Mutations in a nanobody designed against a MoaD/ThiS family protein

The target is a MoaD/ThiS family protein from Betaproteobacteria. The site spans several strands and adjoining loops, where hydrophobic side chains lie among polar and charged ones.

Target sequence: MTINVRMILQPPLDSLANNSEYEQEIGNNCTVYGALRDICESYPRLREQLFQGEGLSPFIHIFLNGDLIPSERCKDKHLAEQDELCLLTAIRGG

Starting nanobody sequence: QVQLVESGGGLVQAGGSLRLSCTASGRSISDLLVAWFRQAPGKEREFLATVYGSSGATYYMDSVKGRFTISRDKGKNTVYLQMDSLKPEDTAVYYCTAGEASKSEWKYWGQGTQVTVSS

All structures and mutation effects described here are inferred from computational predictions rather than measured. Residues are numbered sequentially along each chain, not by an antibody scheme.

In the starting design, nanobody residues Phe47, Thr50, Tyr59 and Trp106 gather around target Phe63, while all three CDR loops reach target His61. This design is the running best until a variant surpasses it.

With tryptophan in place of Ala57 in CDR2, computed binding goes down sharply. The alanine has no consistent contact with the target, and the variant cannot be placed reliably, perhaps because the indole ring is too bulky here.

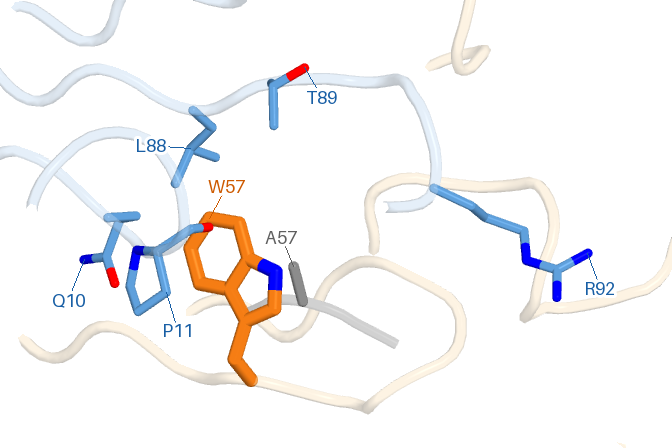
Tryptophan (orange) in place of Ala57 (gray), with target Gln10, Pro11 and Leu88 in blue. These views use one predicted model apiece and draw its polar contacts as dashes; some don't hold up in repeat predictions, and the text doesn't count them.

Threonine in place of Tyr59, also in CDR2, is predicted to be severely damaging. The tyrosine rests against target Phe63, Cys86 and Leu88 and hydrogen bonds to Glu84. Threonine keeps a hydroxyl but probably lacks the reach for either role, and no dependable complex emerges.

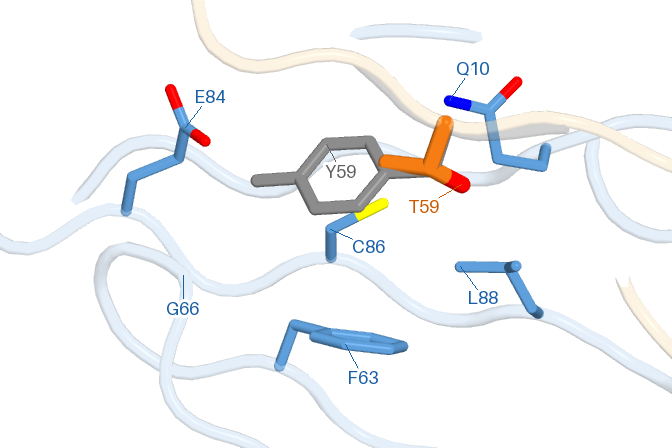
Threonine in place of Tyr59, overlaid on the earlier pose, with target Phe63, Glu84 and Cys86.

The next variant has asparagine in place of Ser55 and aspartate in place of Tyr59, and the modelled interface deteriorates greatly. Ser55, in CDR2, originally touches target Arg92; the variant's contacts are uncertain. Aspartate would bring negative charge near target Glu84, but the two mutations' effects cannot be separated.

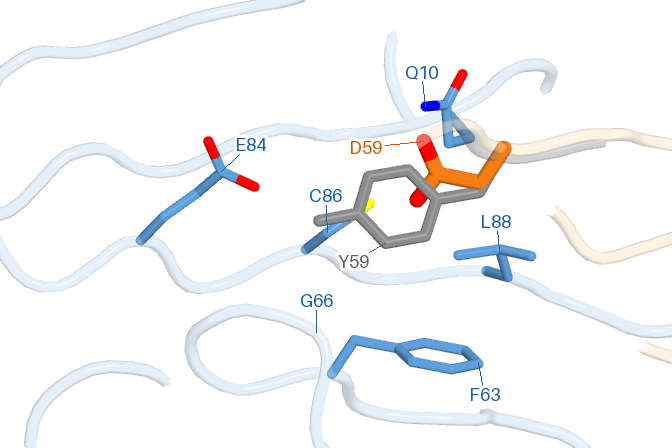
Aspartate in place of Tyr59, overlaid on the earlier pose, with target Phe63 and Glu84.

Leucine in place of Tyr59 sends computed binding steeply down, leaving the nanobody without a well-defined position. Leucine is hydrophobic but has neither a flat ring to set against target Phe63 nor a hydroxyl for Glu84, so hydrophobicity alone appears insufficient.

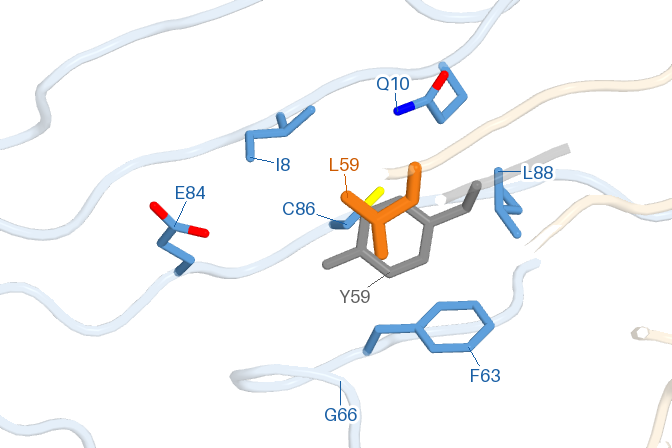
Leucine in place of Tyr59, with target Phe63, Glu84 and Leu88.

Glutamate in place of Ser55, together with lysine in place of Tyr59, is predicted to be highly damaging. These charges could in principle complement target Arg92 and Glu84, yet no reliable arrangement results. Any attraction seemingly fails to make up for the missing ring.

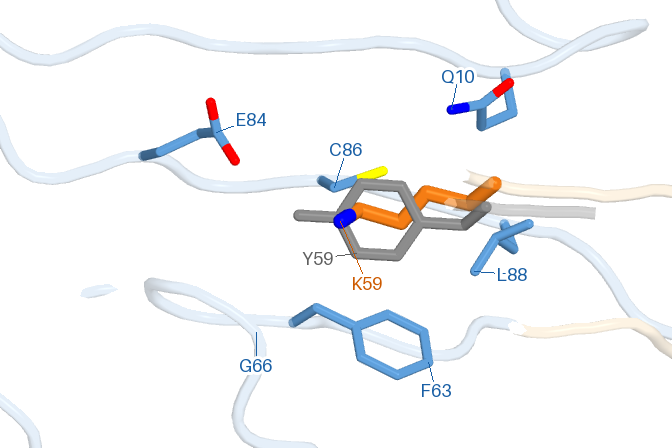
Lysine in place of Tyr59, with target Phe63, Glu84 and Cys86.

With proline in place of Ala101 in CDR3, the modelled interface deteriorates. The alanine backbone hydrogen bonds to target His61, whereas proline only grazes it, and nanobody Tyr52 and Lys103 lose their hydrogen bonds to the same histidine. Proline has no amide hydrogen and restricts the backbone, which may unsettle this network.

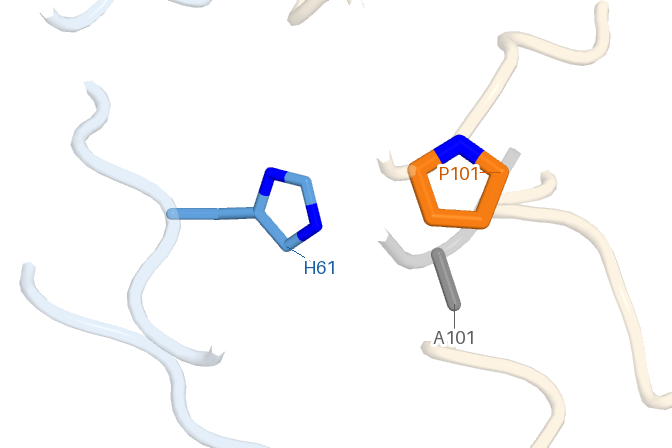
Proline in place of Ala101, with target His61.

Computed binding goes down heavily with proline in place of Tyr59. The complex is too uncertain to interpret, but proline removes the ring and hydroxyl that meet target Phe63 and Glu84, and may also distort the backbone.

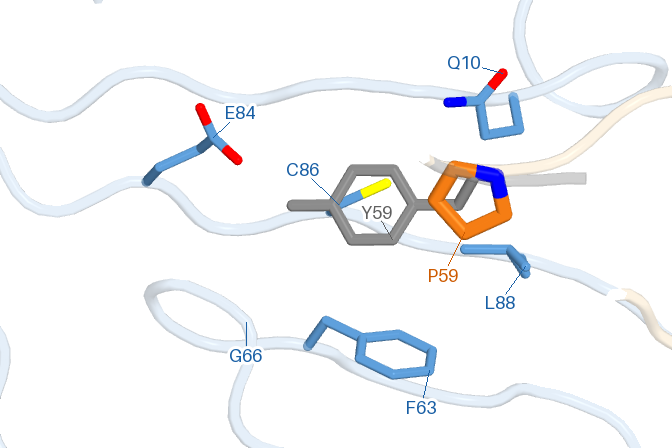
Proline in place of Tyr59, overlaid on the earlier pose, with target Phe63 and Glu84.

When threonine in place of Ser55 accompanies proline in place of Tyr59, the modelled interface again deteriorates severely, with no settled orientation. The proline alone is enough for such a loss, so little can be learned about threonine near target Arg92.

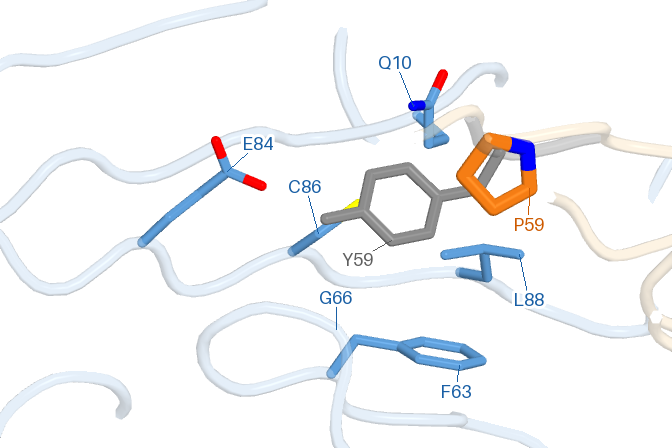
Proline in place of Tyr59 in the double variant, overlaid on the earlier pose, with target Phe63, Cys86 and Leu88.

Isoleucine in place of Ala101 is predicted to be advantageous. Where alanine offers a backbone hydrogen bond to target His61, isoleucine reaches target Ala90 with its side chain, and the added nonpolar contact plausibly explains the gain. This variant becomes the running best, and Ile101 is carried forward.

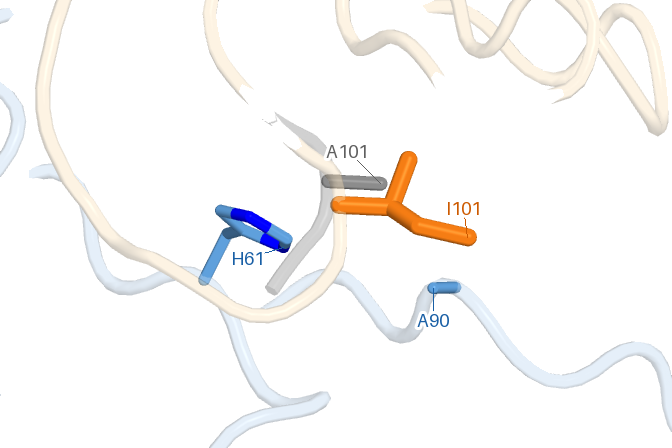
Isoleucine in place of Ala101, with target His61 and Ala90.

With threonine in place of Leu33 in CDR1, computed binding goes far down. Leucine lies against target His61, and the variant has no trustworthy placement. A shorter, more polar side chain probably covers the histidine less well.

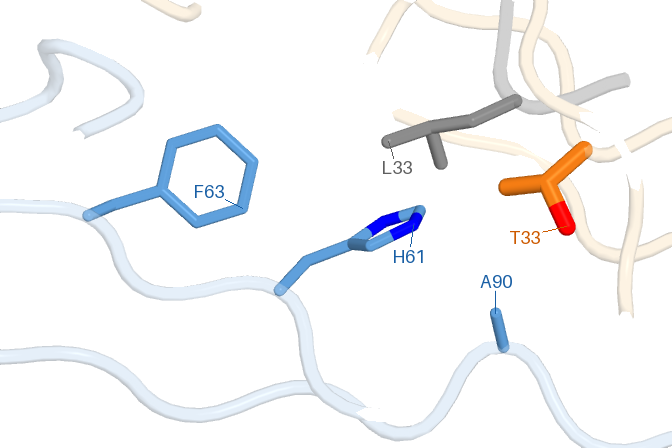
Threonine in place of Leu33, with target His61, Phe63 and Ala90.

Leucine in place of Glu105 in CDR3 is predicted to be strongly damaging. The glutamate only brushes target Leu68, yet the variant yields no convincing complex. The contacts do not explain this result.

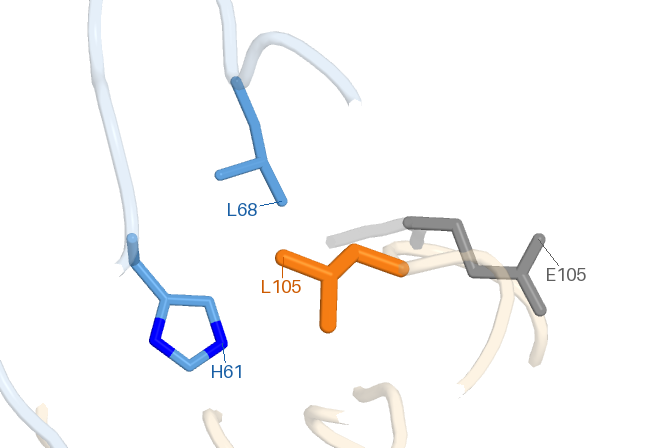
Leucine in place of Glu105, overlaid on the earlier pose, with target His61 and Leu68.

With leucine in place of Tyr52 in CDR2, the modelled interface improves. Tyrosine contacts target His61, Leu88, Thr89 and Ala90, with hydrogen bonds to His61 and the Ala90 backbone; leucine keeps only the packing against Thr89 and Ala90. Elsewhere, the nanobody's Thr58 backbone gains a hydrogen bond to target Gln10, Leu33 reaches target Leu68, and Tyr59 shifts its packing from target Leu88 to Glu84. Nanobody Ser55 leaves target Arg92, and Lys103 loses its backbone bond to target His61. The smaller side chain may let the nanobody settle into a better overall fit. Leu52 joins Ile101 in the running best.

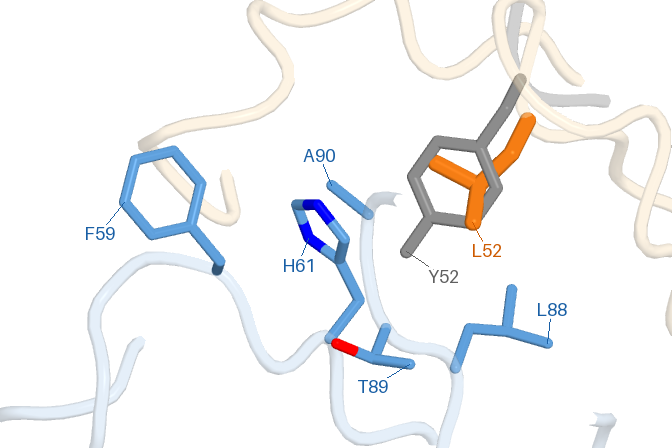
Leucine in place of Tyr52, with target His61, Thr89 and Ala90.

Isoleucine in place of Leu52 leaves computed binding essentially unchanged. It keeps the contact with target Ala90 and trades Thr89 for His61 and Leu88, while nanobody Ser54 and Ser55 gain hydrogen bonds to the target backbone. The extra contacts bring no clear benefit, and Leu52 stays.

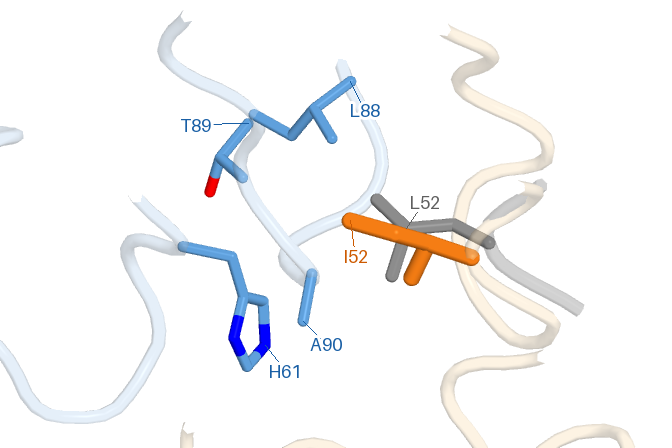
Isoleucine in place of Leu52, with target His61, Leu88 and Ala90.

Threonine in place of Ser104 in CDR3 is predicted to be damaging. Serine hydrogen bonds to target His61 and sits against Leu68, whereas threonine merely skims the target from Leu68 to Ser71. Its extra methyl group may keep the hydroxyl from its partner.

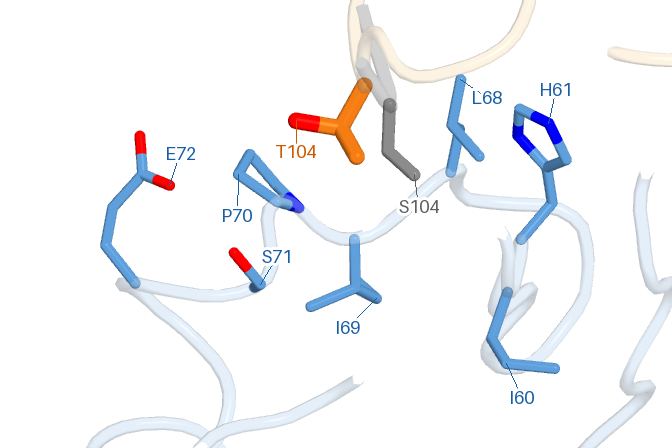
Threonine in place of Ser104, with target His61, Leu68 and Pro70.

With asparagine in place of Lys103 and tryptophan in place of Ser104, the modelled interface deteriorates sharply. Lysine lightly touches target Pro58 and His61, while asparagine has no lasting contact. Tryptophan spreads over target Pro58, His61, Pro70 and Ser71 and bonds to the Ile60 backbone, but serine's hydrogen bond to His61 is gone and nanobody Ser102 leaves target Phe59. The bulk may displace CDR3, although neither mutation is tested alone.

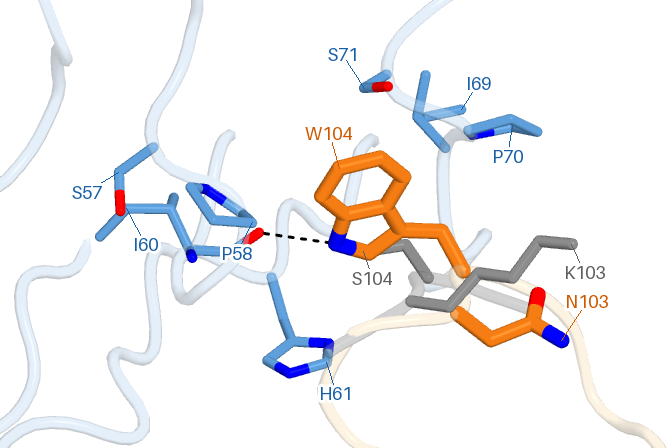
Tryptophan in place of Ser104 and asparagine in place of Lys103, with target Pro58, Ile60 and His61.

Arginine in place of Ser104 takes computed binding down a long way. It hydrogen bonds to the backbone of target Ser57, Pro58 and Ile60, but lacks serine's bond to His61. Nanobody Tyr59, Met61 and Ser102 also lose their packing against target Glu84, Gly66 and Phe59, respectively. Accommodating a long side chain here appears to cost contacts across the interface.

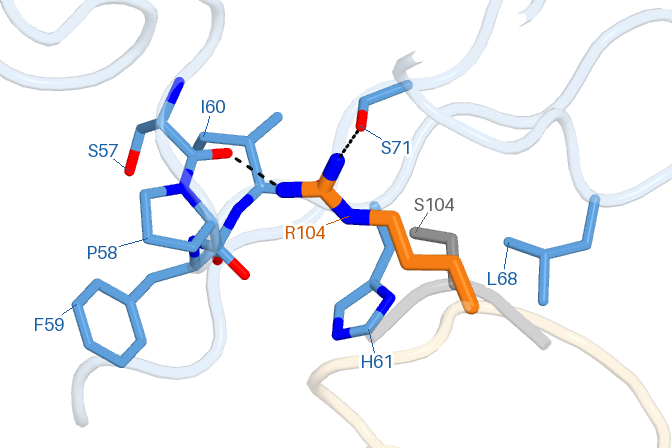
Arginine in place of Ser104, with target Ser57, Pro58, Ile60 and His61.

With isoleucine in place of Ala57 and aspartate in place of Ser102, computed binding goes up. Alanine scarcely reaches target Leu88, whereas isoleucine rests on target Gln10 and Pro11. In CDR3, aspartate keeps serine's contact with target Phe59. Nanobody Leu33 loses touch with target Leu68, and a salt bridge between nanobody Lys65 and target Glu21 disappears. Isoleucine may fill a space too small for tryptophan, but the gain cannot be assigned to either mutation alone. Both are kept.

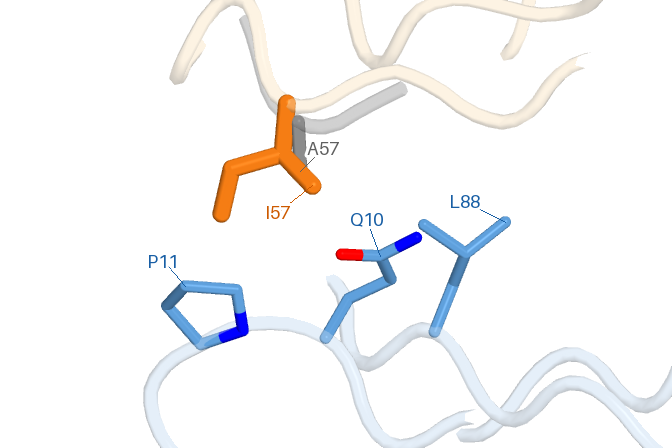
Isoleucine in place of Ala57, with target Gln10, Pro11 and Leu88.

The best design overall carries Leu52, Ile57, Ile101 and Asp102. Its interface is modelled with confidence, and its computed binding is far above that of the starting design.

Final nanobody sequence: QVQLVESGGGLVQAGGSLRLSCTASGRSISDLLVAWFRQAPGKEREFLATVLGSSGITYYMDSVKGRFTISRDKGKNTVYLQMDSLKPEDTAVYYCTAGEIDKSEWKYWGQGTQVTVSS

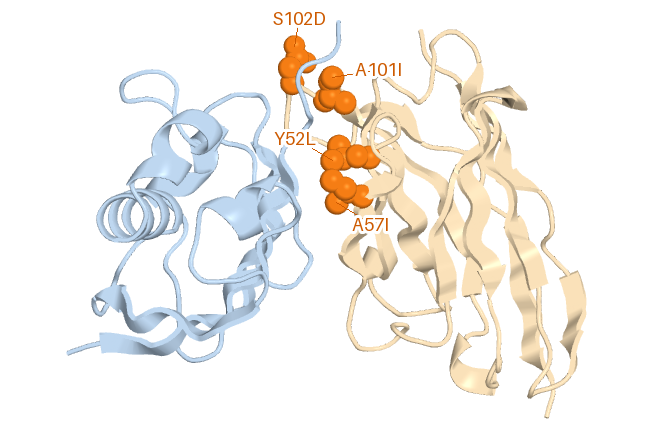
The final complex, with the target in pale blue, the nanobody in pale orange and the mutated side chains as orange spheres.

The predictions favor a binder that surrounds target Phe63 with Phe47, Thr50, Tyr59 and Trp106. Position 59 appears to need tyrosine's combination of an aromatic ring and a hydroxyl for target Glu84, since every variant lacking it fares far worse. Around target His61, they favor hydrophobic Leu33, a backbone able to hydrogen bond at position 101, and a small polar serine at 104. Aliphatic side chains suit the region around target Ala90, with leucine or isoleucine at nanobody position 52 and isoleucine at 101, while Ile57 and Asp102 are favored as a pair. On the nanobody, the predictions argue against tryptophan at 57, proline at 101, threonine at 33, leucine at 105 and larger residues at 104, even those that make new contacts.